Minibinder edits against a DUF2147 domain-containing protein

The site on this DUF2147 domain-containing protein from Bacteroidota poses a problem of mixed chemistry. Its strands and loops expose methionine and phenylalanine side chains among lysines, an arginine and aspartates, so a binder has to cover greasy surface without stranding the charges beside it.

Target sequence: MYKVLFSFLLMLVSMAGFSQNTKDPIIGKWTDDAQDRTIEFVAQGDHFNAVILKAKDGSLVGKTQISGLQKNGSDAYKNGTIYVIKQGKTASCTAKINGNNQLVITGKMGFFSKSQTWTRTK

Starting binder, a helical design of 71 residues: SSNLSPAEYDKLFDLVKPDFAKEPVSDDPEVTFNGLFRIIKKHLPKATDEQLEGYAVVMNAMFKKFMDDLQ

All structures and outcomes here are computed rather than measured, with each effect reflecting how a model judges the predicted interface. Each mutant is built on, and compared with, the best design so far, called the incumbent. Edits always refer to the binder.

The first mutant, K17V with A21Y, ranks far lower than the starting design. Val17 still touches target Met109 but cannot make the hydrogen bond that Lys17 gives to the backbone of target Thr90. Tyr21 adds a backbone partner in target Ser92, yet binder Met67 loses Met109. The shortened side chain or the added ring could be responsible.

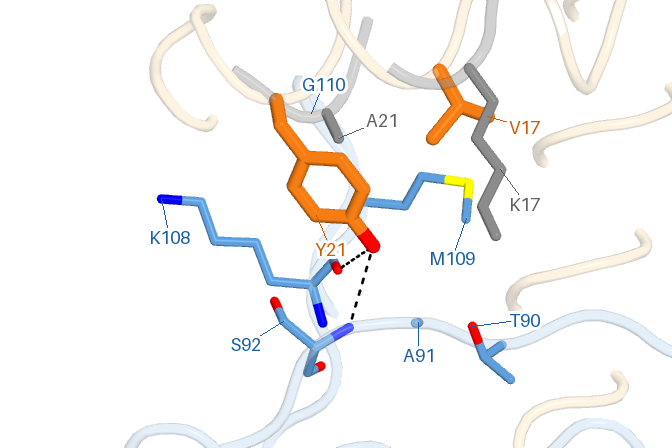
A21Y and K17V near target Thr90, Ser92, Lys108 and Met109, with old side chains gray, new ones orange and target residues blue. Here and below, any dashes link polar atoms that lie close in one sampled model; the discussion ignores those that don't recur across predictions.

F20Y with F63V underperforms in silico. Phe20, in the first helix, lies along the target stretch from Met109 to Phe112, and Tyr20 gives up Phe112, perhaps because its hydroxyl suits this greasy patch poorly. Val63, in the third helix, keeps target Met109 and Phe112 but offers them less surface.

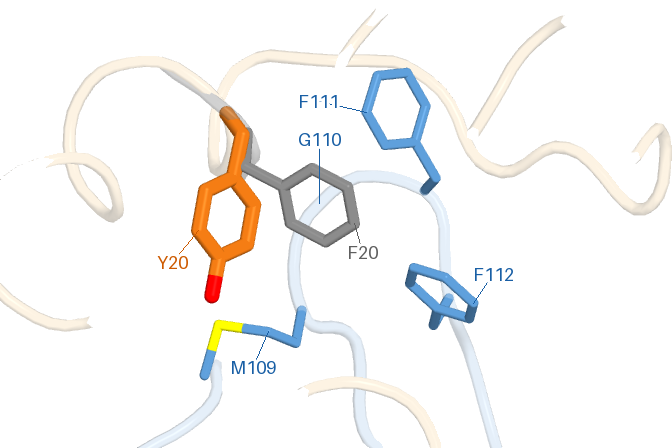
F20Y beside target Met109, Gly110, Phe111 and Phe112.

Pairing F20Y with K64R also ranks lower. Arg64 rests against target Phe112 just as Lys64 does, while Tyr20 again loses that ring. The repeated loss casts suspicion on the tyrosine, though neither mutant isolates it.

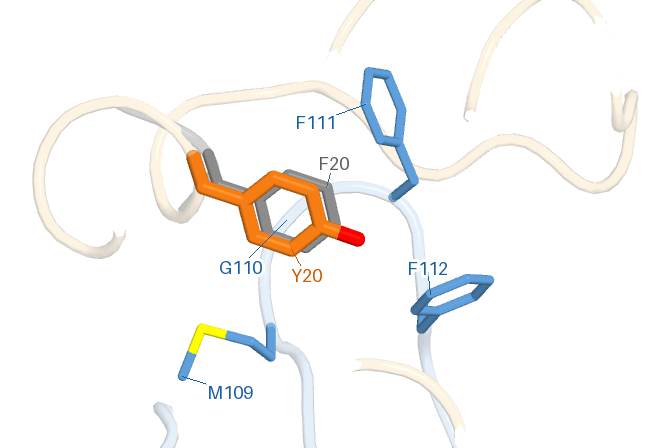
F20Y with the target stretch from Met109 to Phe112.

D14P and E23M together underperform by a wide margin, and the model cannot place the binder reliably. Proline removes the salt bridge from Asp14 to target Lys89 and probably strains the first helix. Loop residue Glu23 bonds to target Lys108 through the backbone, so the effect of methionine there is less obvious.

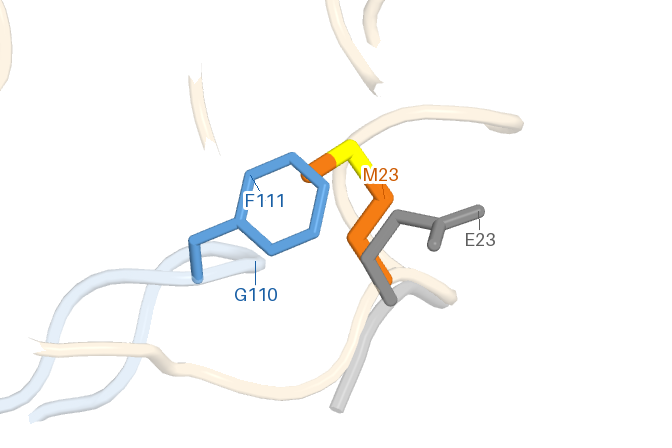
E23M laid onto the incumbent's pose, near target Gly110 and Phe111.

The mutant with L70S and Q71E ranks below the incumbent. In the binder's tail, Leu70 covers target Val84 and Gly107 and makes a backbone hydrogen bond to Gln116, whereas the small, polar Ser70 only grazes the surface. Glu71 trades contact with target Gln65 for a salt bridge to Arg37, which apparently does not repay the lost hydrophobic cover.

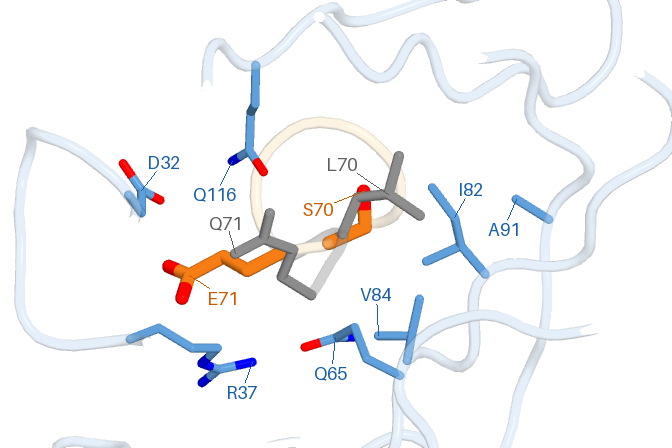
Q71E and L70S near target Arg37, Gln65, Val84 and Gln116.

F20W with Q71K falls far down the ranking. Trp20 keeps the partners of Phe20, and Lys71 leaves target Gln65 to form a salt bridge with Asp32 and lie against Arg37 and Trp118. However, binder Val31, Phe63 and Phe66 lose target Phe111, Met109 and Ala91 respectively. The larger indole may be pushing neighboring side chains away.

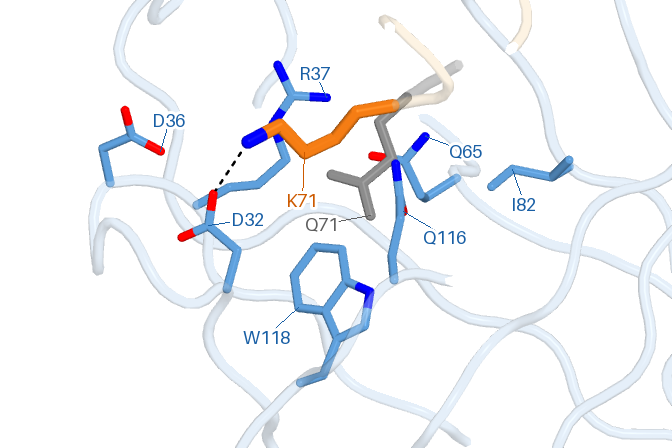
Q71K among target Asp32, Arg37, Gln65 and Trp118.

D10E with F63I underperforms heavily in silico, leaving no trustworthy binding mode. Glu10 retains the charge with which Asp10 pairs with target Lys89, while Ile63 replaces a flat ring against target Met109 and Phe112 with a branched chain. The shape change looks more disruptive, but that is an inference.

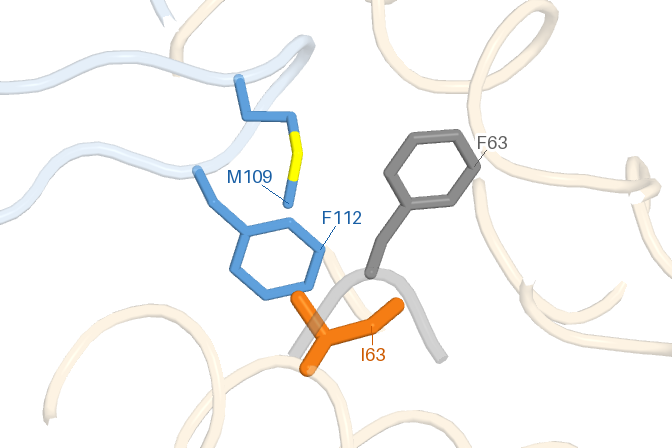
F63I next to target Met109 and Phe112.

Combining F63Y and M67W ranks far lower, and the predicted placement is uncertain. In the incumbent, both positions face target Met109 and Phe112, with Met67 also reaching Ser113. Adding a hydroxyl and swapping a flexible chain for a rigid indole may overfill this shared space.

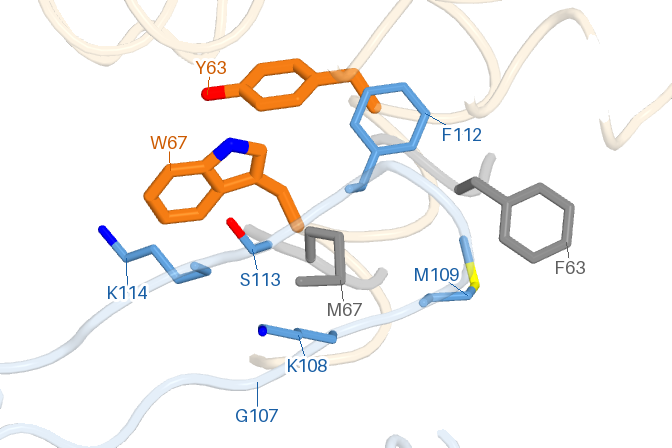
M67W and F63Y against the target segment from Gly107 to Lys114.

F13Y with K64H is another large drop in rank, again without a dependable model of the complex. Phe13 lies against target Lys89 and Lys64 against target Phe112. Tyrosine adds polarity to the first contact and histidine shortens the reach of the second, but these contacts do not explain so large an effect.

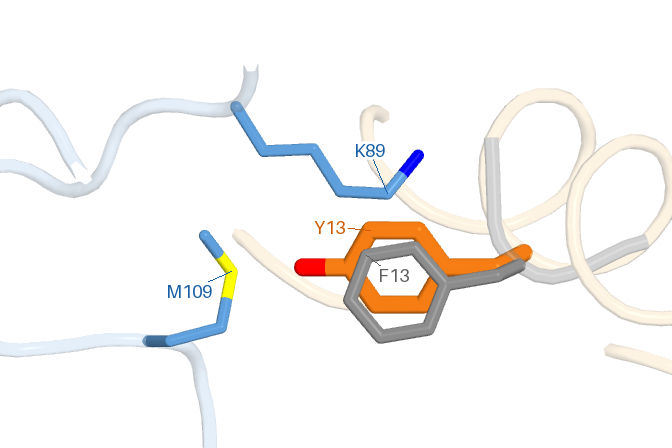
F13Y laid onto the incumbent's pose, near target Lys89 and Met109.

D14E with F20Y underperforms the incumbent. The longer Glu14 preserves the salt bridge to target Lys89. Tyr20 once more lacks the contact with target Phe112, and target Gly107 passes from binder Leu70 to Met67. Tyrosine has now ranked lower with three different partner edits, which strengthens the case against it.

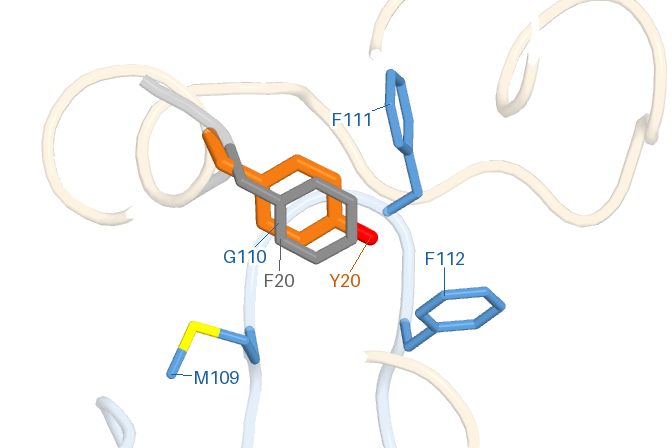
F20Y facing target Met109, Gly110, Phe111 and Phe112.

K17M with V25E outperforms the starting design in silico and becomes the incumbent. Met17 gives up the hydrogen bond to target Thr90 but lies against both Lys89 and Met109, where the earlier Val17 reached only Met109. In the binder's loop, Glu25 drops valine's contacts with target Lys108 and Phe111 and hydrogen-bonds to Ser113. Either the long nonpolar chain or the new polar bond could outweigh the backbone hydrogen bonds lost at binder Ala21 and Asp68.

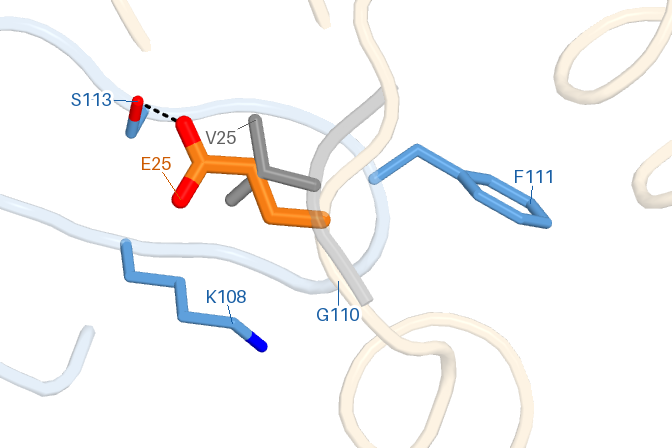
V25E near target Lys108, Gly110, Phe111 and Ser113.

A21F with G35N ranks far below this new incumbent, with no reliable docking arrangement. Ala21 only brushes target Lys108, Met109 and Gly110, and Gly35, in the second helix, only brushes target Phe111. Such light contact need not mean spare room. The ring, the asparagine or both may crowd the interface.

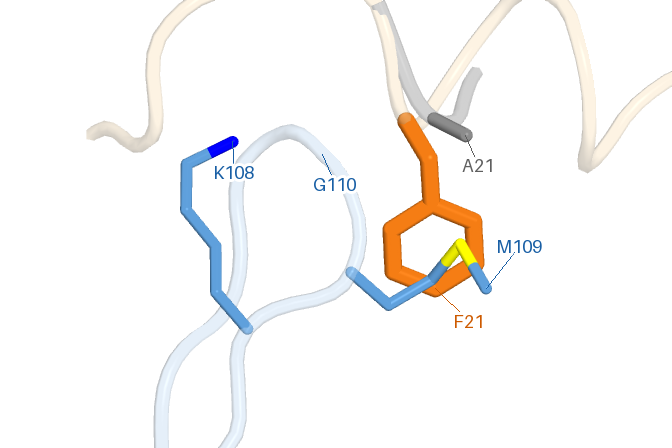
A21F laid onto the incumbent's pose, near target Lys108, Met109 and Gly110.

The mutant carrying A21G and T32V ranks about level with the incumbent and is not carried forward. Gly21 stays as lightly engaged as alanine, and binder Val32 meets target Phe111 and Phe112 as the similarly shaped threonine does. Neither the alanine methyl nor the threonine hydroxyl seems essential.

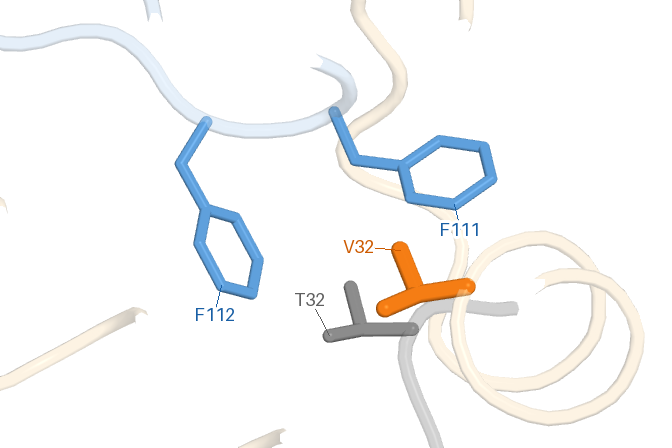
T32V beside target Phe111 and Phe112.

F20K with D68P underperforms sharply, and the model finds no convincing placement. Lys20 brings a charge to the hydrophobic patch that Phe20 covers. Pro68 removes the incumbent's salt bridge from Asp68 to target Lys114 and may distort the end of the third helix. Either could account for the fall.

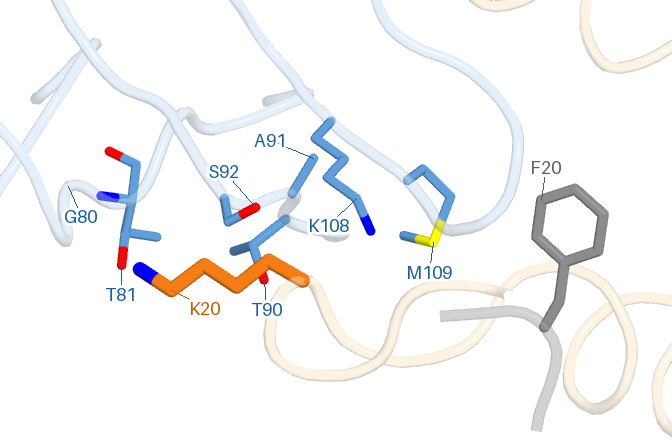
F20K laid onto the incumbent's pose, with target Thr90, Ala91, Ser92, Lys108 and Met109.

F20V with A21K ranks higher and takes over as the incumbent. Val20 keeps target Met109 and Phe112 while releasing Gly110 and Phe111, and Lys21 lays its chain against Met109, where alanine made only slight contact. Binder Ile39 now reaches Phe111 and Met67 extends to target Gly107 and Lys114, although Glu23 and Val31 lose contacts. A smaller nonpolar residue at 20 may let the helices settle differently, but its share cannot be separated from the lysine's.

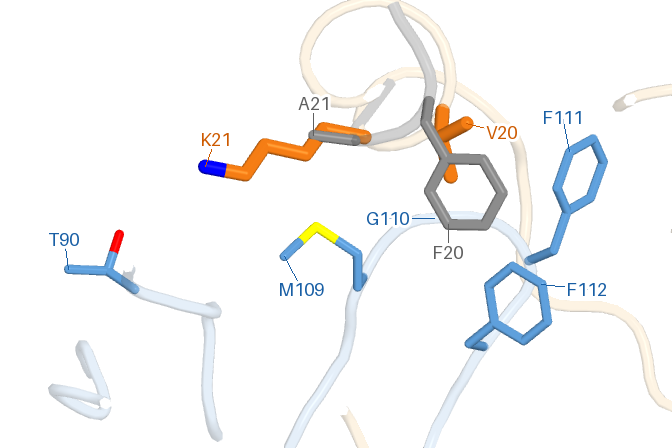
F20V and A21K near target Thr90, Met109, Phe111 and Phe112.

With D14E and F63Y, the design underperforms in silico. Glu14 keeps the salt bridge to target Lys89 and adds side-chain contact with it, and Tyr63 retains target Met109 and Phe112. Binder Ile39 loses target Phe111, however. The hydroxyl may shift the hydrophobic cluster, though the glutamate could also contribute.

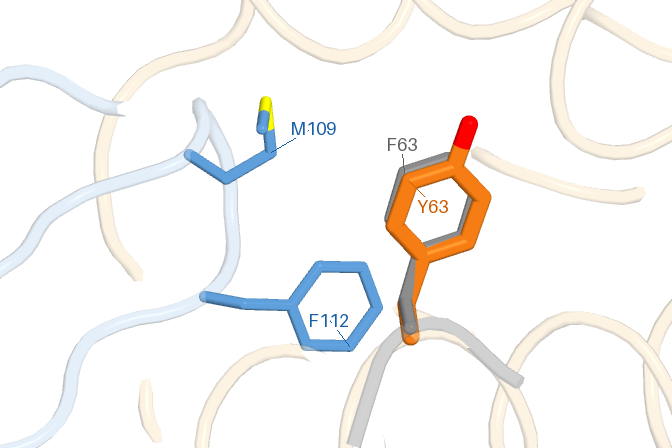
F63Y beside target Met109 and Phe112.

E23N with F63I ranks lower. Asn23 touches target Phe111 as glutamate does, but Ile63 keeps only target Phe112 and lets go of Met109. Binder Met17 loses target Lys89 and Ile39 loses Phe111, despite a new backbone hydrogen bond between Glu25 and target Gly110. Isoleucine appears to fill the phenylalanine's space poorly.

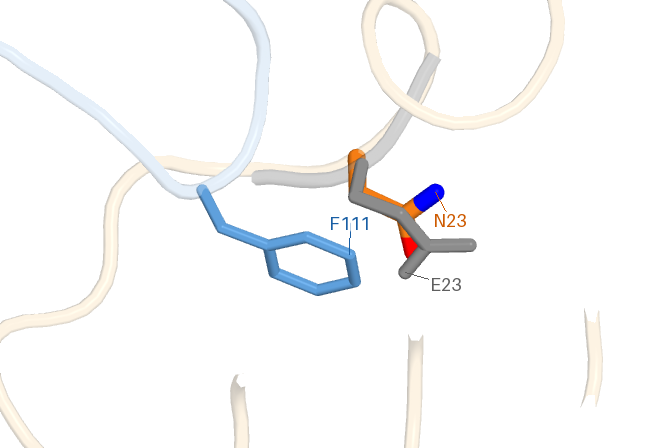
E23N next to target Phe111.

V31L with Q71R outperforms the incumbent in silico, and both edits are kept. Leu31, like valine, only skims target Phe111. Gln71, which by now contacts target Arg37, gives way to an arginine that forms a salt bridge with target Asp32, although it sits near the like charge of Arg37. Binder Lys21 also gains a hydrogen bond to the backbone of target Thr90, and Ser26 and Leu36 gain contact with target Phe111 and Phe112 respectively. The salt bridge may help, but Lys71 made it too in a much lower-ranked mutant, so it is no guarantee.

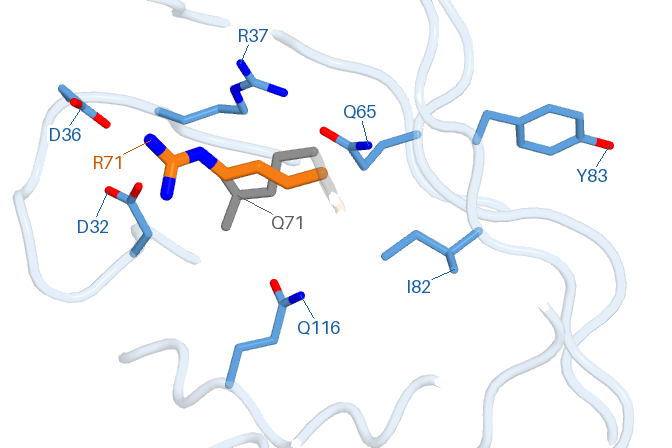
Q71R near target Asp32, Asp36, Arg37 and Gln65.

I39A with M67E ranks far lower, and no binding mode is predicted with confidence. Alanine removes the bulk that Ile39 sets against target Phe111. Met67 spans target Gly107, Lys108, Met109, Phe112, Ser113 and Lys114, and a carboxylate there is probably costly to bury, even with lysines nearby.

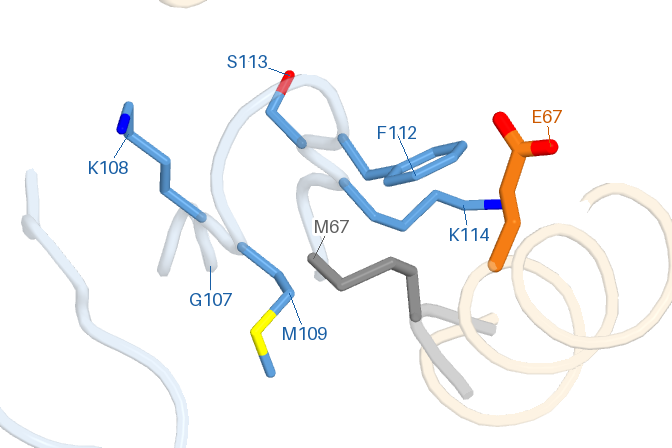
M67E with the target segment from Gly107 to Lys114.

The best design overall carries K17M, F20V, A21K, V25E, V31L and Q71R. It ranks far above the start, and its interface is confidently predicted.

Final sequence: SSNLSPAEYDKLFDLVMPDVKKEPESDDPELTFNGLFRIIKKHLPKATDEQLEGYAVVMNAMFKKFMDDLR

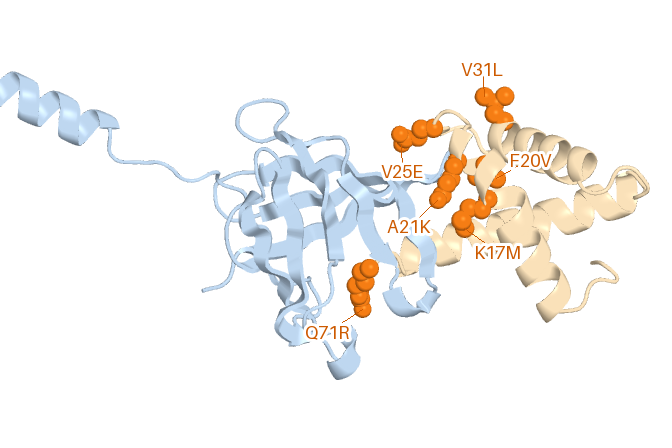
The final complex, with the target pale blue, the binder pale orange and side chains that differ from the start as orange spheres.

For this target, the predictions favor close-fitting hydrophobic cover of Met109, Phe111 and Phe112. Binder Phe63 and Met67 sit at its center, and every mutant that replaces either ranks lower. Around them the best design uses a long nonpolar chain at 17, a small nonpolar one at 20 and a flexible lysine at 21, with Thr32, Leu36 and Ile39 against the target's phenylalanines. Binder Phe66 and Leu70 extend the cover to target Val84.

At the rim, the predictions favor matched polar partners: binder Asp14 for target Lys89, Asp68 for Lys114, Glu25 for Ser113 and Arg71 for Asp32. They disfavor mutants with larger rings at 20 or 67, aromatics at 21, charge at 20 or 67, proline in the contacting helices, or small side chains at 39 and 70. Because every edit is tested with a partner, these preferences are inferences from pairs.